# Nanobody variants against dihydroneopterin aldolase

The nanobody covers a patch of archaeal dihydroneopterin aldolase where the end of a helix runs into a short strand, flanked by another helix and an aromatic loop.

Target sequence: MDIEDRYFKNISSRERVIFEGAITMGALFHQFVGTPVNSENAETLEKSIKEAMELQPCIEEVEVKIDRKMLEEAKSKFNYVSLNGDMLDIRVVSKYADKKAVLRMEYIEELKYPLMYVEDINE

Starting nanobody: QLQLVESGGGLVQAGGSLRLSCTASGSVRNMGWFRQGPGKEREFVAYILPEGGPTLYADSVKGRFTISRDNAKNTLYLQMNSLKSEDTAVYYCAAQTYYEIGAYVWGKGTRVTVSS

This is the structural model for those sequences.
């Protein structure tokens, strides 16, 4: 019995790559927000996030950047800042069969908001 | 409500060691230690990410302090070695839950005094 046929037969490969990318992105935000970050630990945290997400089903590649400018600006007042969406720039590539999707999270200055969205889908 | 209870603080001579404990009354996601010295702002000391993630340390304690967690006992530890007078502070246990993202629950703190 094929798990894919039993639980995923009602969605296309295109829908599958979007689902897996989106659920991974949401899990990242939920899991890591609030972590104390500074200039000294930012790279370690970026690597941790990347590795955790790349272990998820259908995830091919993850890039994570934490805004170093915001960390430097906080340095003179406190030795950390709580990680939040405003300082994250994330790119997730999901793949299933012949489909790929690129999902992004980035702070959009015009919106004053860390927007999560589907940037591209290859067919 | 989630409760965090610290213990293990006390008076210790410079160069000495102490081990702090923090027991949580319920499920917690992430845990860490912060401290507040006399007349100073609260600062980050050490943090432990979920299983498979790294431990994070403030530069001032790296190599001297070790954070660890015993999930069976729902207890967070801080092993403090080679203590210095600048380590004198009230040490606070902090945790994040699965219910409220980005917020910490704080313990009442345990005092550490390092004498020369």
């Amino acid at each position: 019995m094929d798990i894919e046929d039993r639980y995923f037969k009602n969605i296309s490969s295109r829908e599958r790559v979007i689902f897996e990318g989106a659920i991974t992105m949401g899990a990242l935000f939920h899991q890591f927000v609030g972590t104390p970050v500074n200039s000294e630990n930012a790279e370690t945290l970026e690597k941790s996030i990347k590795e955790a997400m790349e272990l998820q089903p259908c995830i091919e590649e993850v890039e994570v950047k934490i805004d170093r400018k915001m960390l430097e600006e906080a340095k003179s007042k406190f030795n950390y800042v709580s990680l939040n969406g405003d300082m994250l720039d994330i790119r997730v590539v999901s793949k299933y069969a012949d489909k790929k999707a690129v999902l992004r999270m980035e702070y959009i200055e015009e919106l004053k908001y860390p927007l999560m969205y589907v940037e591209d889908i290859n067919e | 409500q989630l409760q965090l209870v610290e213990s293990g603080g006390g008076l210790v001579q410079a160069g000495g060691s102490l081990r702090l404990s923090c027991t949580a009354s319920g499920s917690v996601r992430n845990m860490g230690w912060f401290r507040q010295g006399p007349g100073k702002e609260r600062e980050f000391v050490a943090y432990i990410l979920p299983e498979g993630g790294p431990t994070l340390y403030a530069d001032s304690v790296k190599g001297r302090f070790t954070i660890s967690r015993d999930n069976a006992k729902n207890t967070l530890y801080l092993q403090m070695n080679s203590l210095k007078s600048e380590d004198t502070a009230v040490y606070y246990c902090a945790a994040q839950t699965y219910y409220e993202i980005g917020a910490y629950v704080w313990g009442k703190g345990t005092r550490v005094t390092v004498s020369s």

The structures and binding effects below are plausible, but all are computed rather than measured. Each step compares one mutation with the template, the best design so far. Numbering is sequential along each chain rather than by an antibody scheme, and "position" always refers to the binder, whose variable loops are CDR1, CDR2 and CDR3.

## Step 1: L to Y at position 56

Binder L56, at the end of CDR2, grazes target T35, P36, N41 and T44. What does a larger, aromatic side chain do here?

Prediction: Predicted binding is far weaker. No reliable pose emerges, so crowding is only a possible explanation.

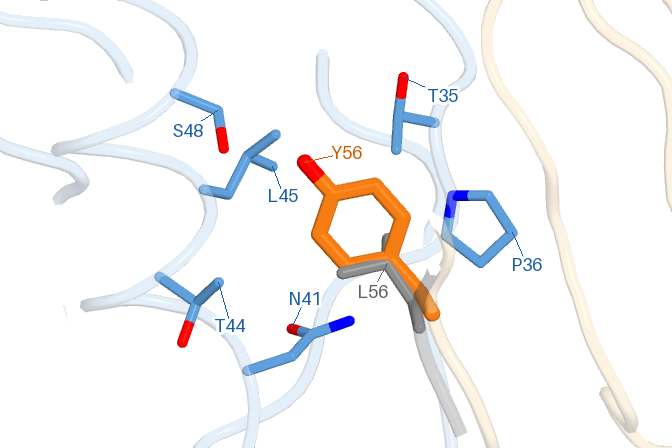
L to Y at position 56, with the old side chain gray, the new one orange, and target residues including T35, P36 and N41 blue. The close-ups each come from a single predicted structure, whose polar contacts are dashed; a bond that most other predictions lack is treated as absent in the text.

## Step 2: Y to H at position 104

In CDR3, binder Y104 hydrogen-bonds to the backbone of target G34. How does a smaller ring fare?

Prediction: The predicted effect is positive, and this variant becomes the template. H104 loses the hydrogen bond and only brushes G34, so the contacts do not explain the gain.

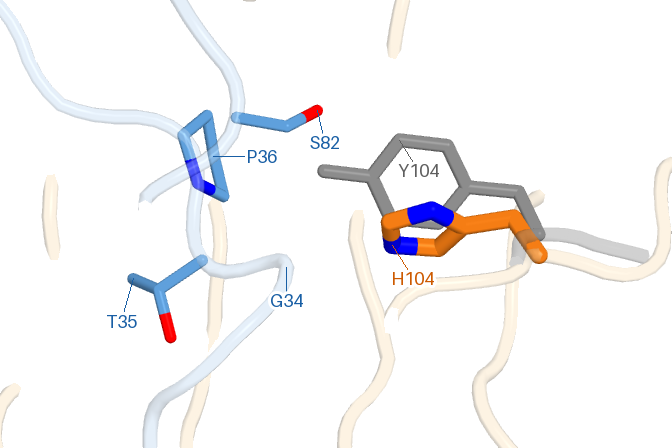
Y to H at position 104, with target G34, T35, P36 and S82.

## Step 3: G to V at position 52

Binder G52 in CDR2 has no lasting contact with the target. What follows from giving it a branched side chain?

Prediction: The mutation is predicted to boost binding and is carried forward. V52 rests against target Q31, F32 and A52, probably covering nonpolar surface that glycine left open.

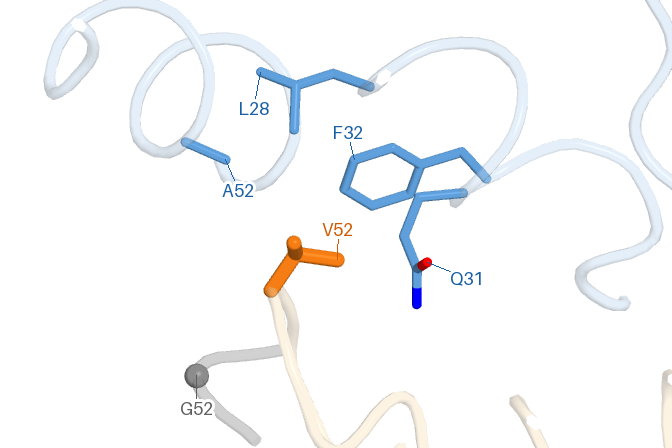
G to V at position 52, with target Q31, F32 and A52 and the old binder laid onto the new pose.

## Step 4: Y to F at position 47

At the start of CDR2, binder Y47 lies against target T35 and P36. Does its hydroxyl matter?

Prediction: Predicted binding is weaker, so Y47 stays. F47 keeps both contacts, but binder V52 loses target F32. The hydroxyl may help set how the loop sits.

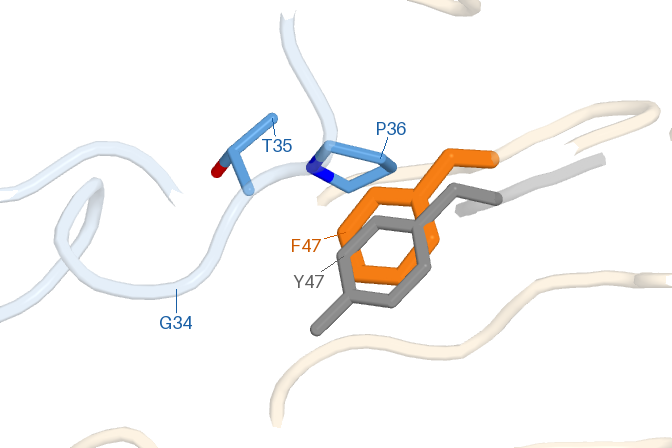
Y to F at position 47, with target G34, T35 and P36.

## Step 5: L to Q at position 49

Binder L49 in CDR2 sits against target F32 and T35. How does a polar amide compare?

Prediction: The predicted effect is negative. Q49 only skims target Q31, F32 and T35, and binder V52 parts from F32. That aromatic ring likely prefers a nonpolar neighbor.

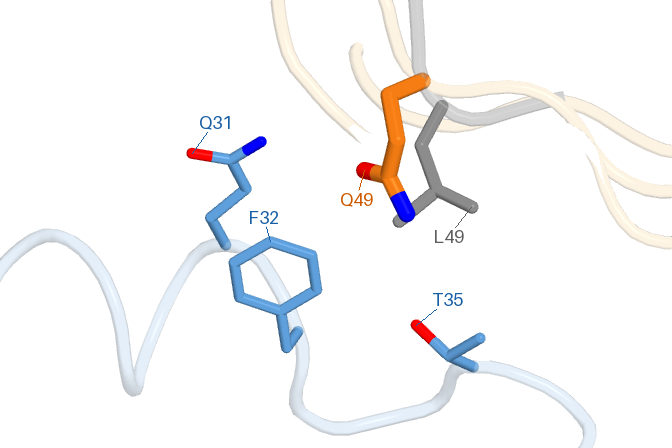
L to Q at position 49, with target Q31, F32 and T35.

## Step 6: E to N at position 51

Binder E51 in CDR2 lightly touches target Q31. What if it becomes shorter and neutral?

Prediction: Predicted binding is about the same, and the template stands. N51 makes no lasting contact, suggesting that the original touch contributes little.

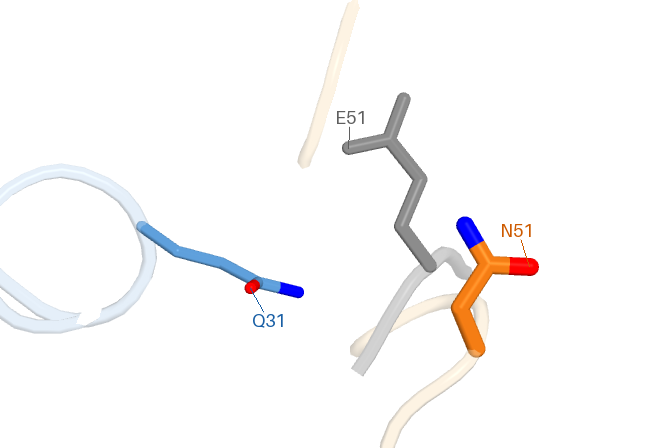
E to N at position 51, with target Q31.

## Step 7: G to I at position 102

Binder G102 in CDR3 just reaches target V33 and G34. What does added nonpolar bulk do?

Prediction: It is predicted to diminish binding. I102 presses on target V33 and binder Q96 gains packing against G34, but binder L49 loses target T35. The bulk may shift the binder, or the loop may need glycine's flexibility.

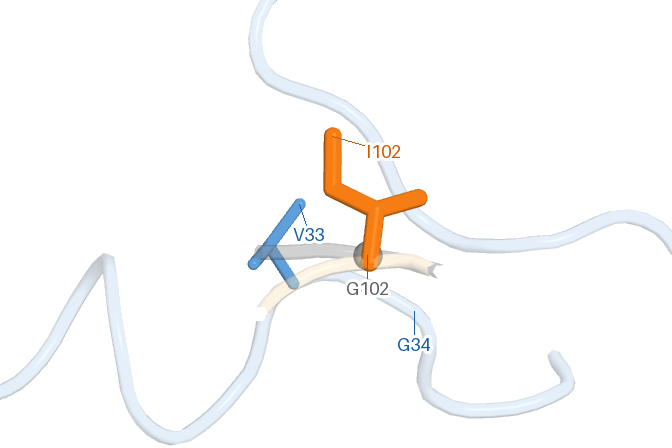
G to I at position 102, with target V33 and G34.

## Step 8: N to D at position 30

In CDR1, binder N30 hydrogen-bonds to both the backbone and side chain of target Q31. How does an acid of similar shape fare?

Prediction: Binding is predicted to be weaker. D30 holds no steady contact, and binder V52 loses target F32. The likely cause is that aspartate lacks the amide's hydrogen-bond donor.

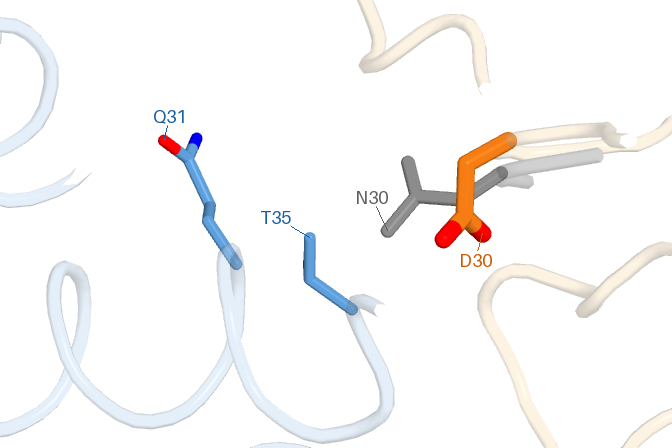
N to D at position 30, with target Q31 and T35.

## Step 9: Q to Y at position 96

Binder Q96 in CDR3 hydrogen-bonds to the backbone of target V33. What happens with a ring in its place?

Prediction: The predicted effect is negative. Y96 trades the bond for packing against target G34, while binder V52 and I101 lose target F32 and V33, respectively. The ring may wedge the surfaces apart.

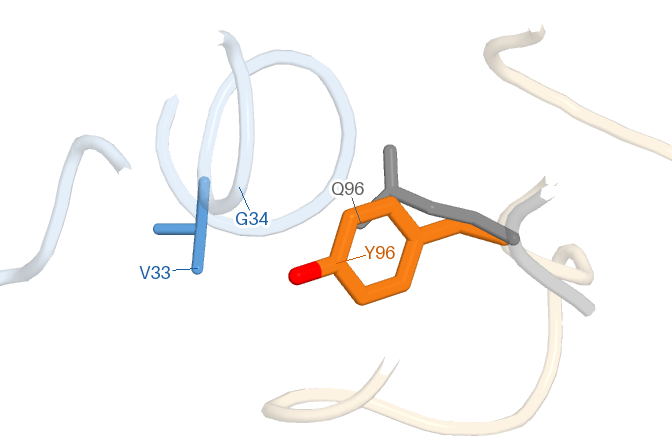
Q to Y at position 96, with target V33 and G34.

## Step 10: R to T at position 29

In this template, binder R29 of CDR1 hydrogen-bonds to the backbone of target H30. What does a short, uncharged residue change?

Prediction: The predicted effect is neutral, and R29 stays. T29 has no stable contact, so the bond appears dispensable.

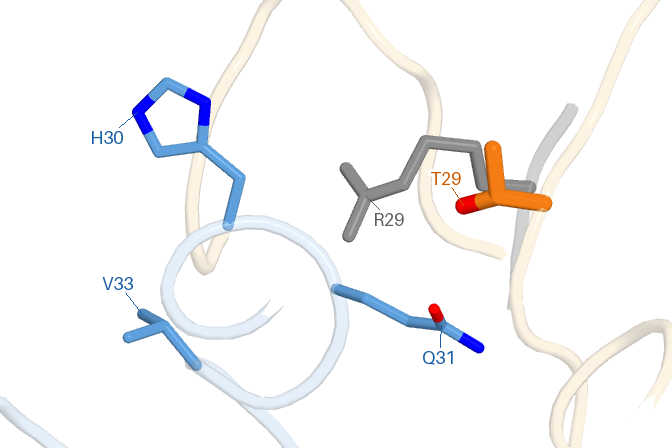
R to T at position 29, with target H30, Q31 and V33.

## Step 11: L to Y at position 56

Binder L56 now grazes target T35, P36 and N41. How does tyrosine fare in a template carrying H104 and V52?

Prediction: Predicted binding is again far weaker. Y56 lies against target T35, P36, N41 and L45 and hydrogen-bonds to the P36 backbone. However, binder E41, L49 and D59 lose target F78, T35 and E40, respectively. Making room for the ring seems to cost the wider fit.

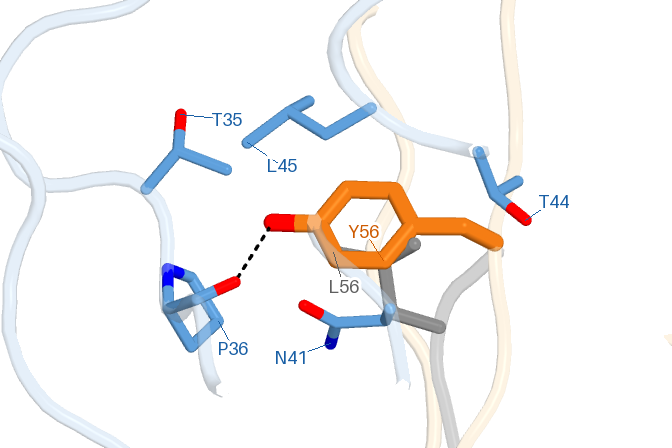
L to Y at position 56, with target T35, P36, N41, T44 and L45.

## Step 12: V to T at position 28

Binder V28 in CDR1 makes no persistent target contact. Does a polar residue of similar size matter?

Prediction: Predicted binding is essentially unchanged, and V28 stays. T28 also stays clear of the target, which probably explains why.

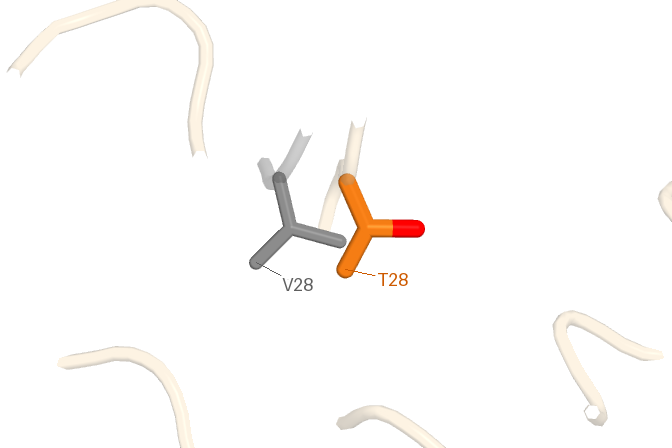
V to T at position 28, with no target residue close enough to draw.

## Step 13: Y to Q at position 47

Binder Y47 covers target T35 and P36. What if a flexible, polar chain replaces the ring?

Prediction: The mutation is predicted to diminish binding greatly. No dependable pose is found, but losing the broad ring against P36 is a plausible cause.

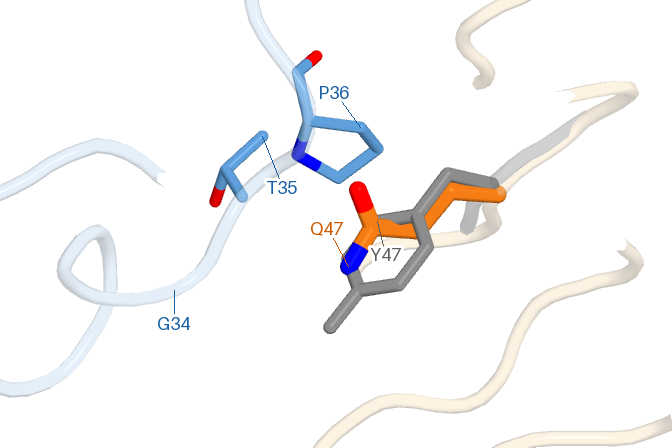
Y to Q at position 47, laid onto the earlier design's pose, with target G34, T35 and P36.

## Step 14: P to I at position 54

Binder P54 in CDR2 rests on target S48. What does a longer, branched side chain do?

Prediction: Predicted binding is stronger, and this variant becomes the template. I54 keeps S48 and also reaches target F32. The added nonpolar contact probably outweighs binder L49 losing target T35.

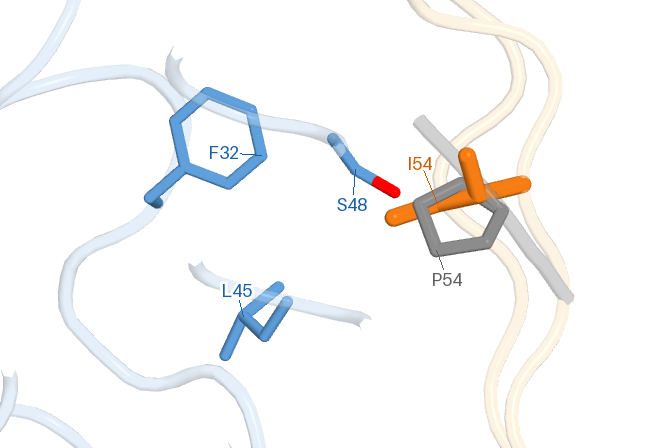
P to I at position 54, with target F32, L45 and S48.

## Step 15: L to S at position 49

Binder L49 still leans on target F32. How does a small, polar residue compare?

Prediction: The predicted effect is strongly negative. S49 hydrogen-bonds to target Q31 but gives up F32. As with glutamine, polarity seems a poor substitute for nonpolar packing here.

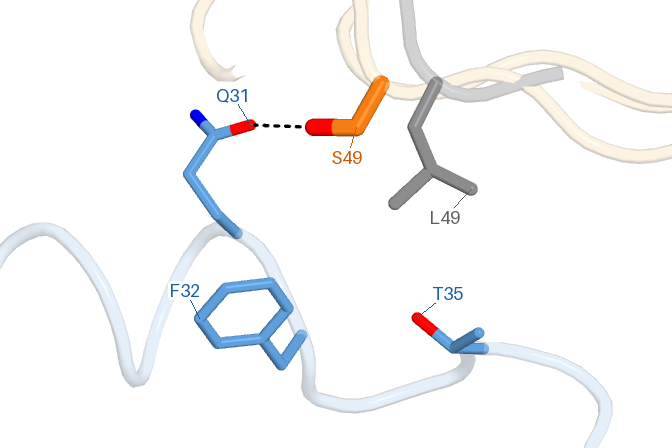
L to S at position 49, with target Q31, F32 and T35.

## Step 16: Q to V at position 96

Binder Q96 retains its hydrogen bond to the backbone of target V33. What happens with a compact, nonpolar residue?

Prediction: Predicted binding holds about level, and Q96 stays. V96 has no regular contact, suggesting that tyrosine's penalty comes more from bulk than from the lost bond.

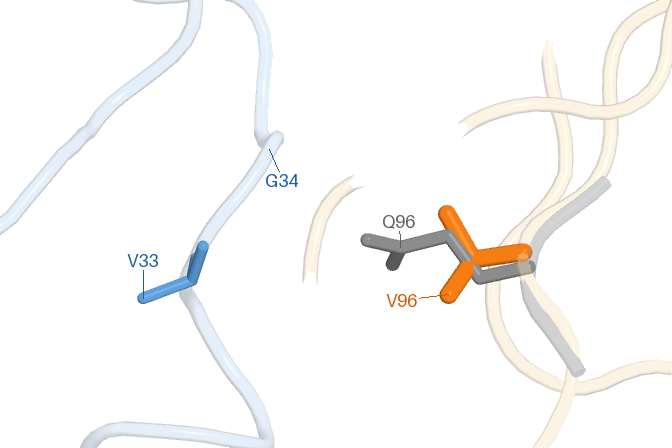
Q to V at position 96, with target V33 and G34.

## Step 17: I to V at position 101

In CDR3, binder I101 nestles against target H30 and V33. Does removing one carbon matter?

Prediction: Little change is predicted, and I101 stays. V101 keeps both contacts, so the smaller side chain appears sufficient.

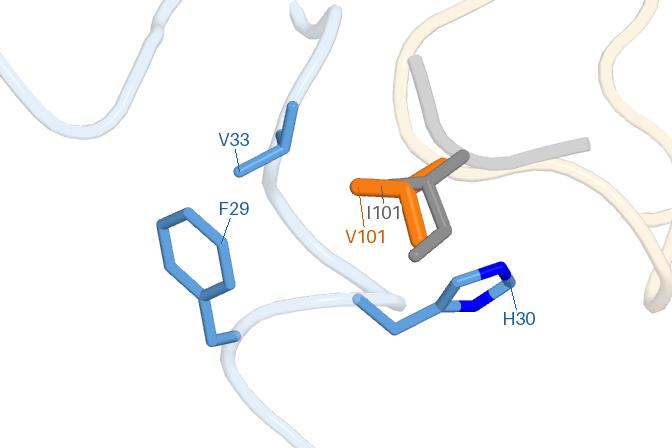
I to V at position 101, with target F29, H30 and V33.

## Step 18: Y to P at position 47

Binder Y47 lies across target T35 and P36. How does proline's small, rigid ring fare?

Prediction: Predicted binding is much weaker, with no trustworthy pose. Proline removes the aromatic face and may also distort the binder's strand.

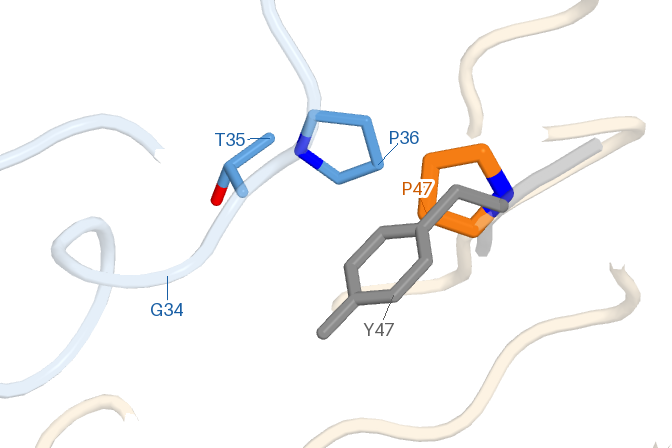
Y to P at position 47, with target G34, T35 and P36.

## Step 19: E to Q at position 51

Binder E51 brushes target Q31. What if it loses its charge but keeps its length?

Prediction: The predicted effect is neutral, and E51 stays. Q51 makes the same faint contact. Together with asparagine, this suggests that the charge matters little.

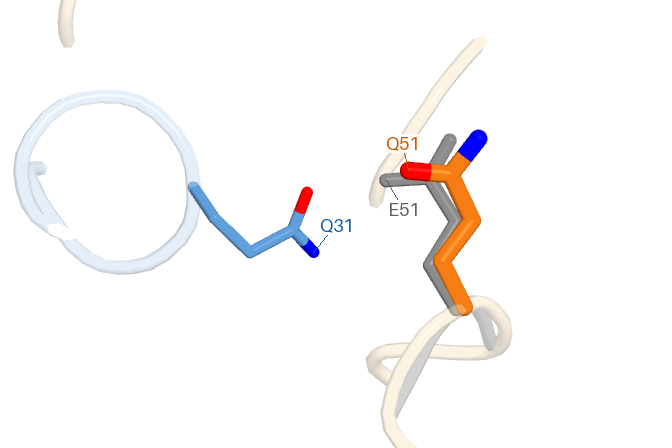
E to Q at position 51, with target Q31.

## The best-ranked design

The template from step 14 ranks highest, with predicted binding far stronger than at the start and an interface modelled with moderate confidence. It carries G to V at position 52, P to I at position 54 and Y to H at position 104.

Final nanobody: QLQLVESGGGLVQAGGSLRLSCTASGSVRNMGWFRQGPGKEREFVAYILPEVGITLYADSVKGRFTISRDNAKNTLYLQMNSLKSEDTAVYYCAAQTYYEIGAHVWGKGTRVTVSS

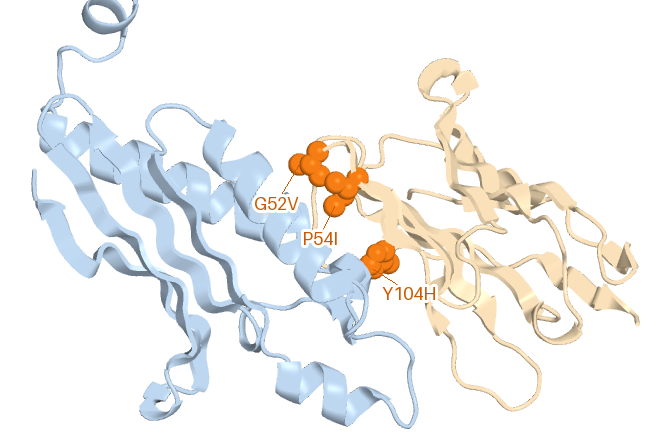
The final complex, with the target pale blue, the binder pale orange and the side chains that differ from the start as orange spheres.

## What this target wants from a binder

The predictions favor nonpolar side chains around target F32, supplied by binder L49, V52 and I54. They also favor tyrosine at position 47 over target T35 and P36, an amide at position 30 facing target Q31, and histidine over tyrosine at position 104. Either I or V suits position 101, beside target H30 and V33. Binder F34 and F44 cover target P36 and Y80 in the model, though no step tests them. Positions 28, 29 and 51 tolerate the mutations tried.

The predictions argue against polar residues at position 49, replacing tyrosine at position 47, aspartate at position 30, and added bulk at positions 56, 96 and 102. A new contact appears to help only when the rest of the interface stays largely in place.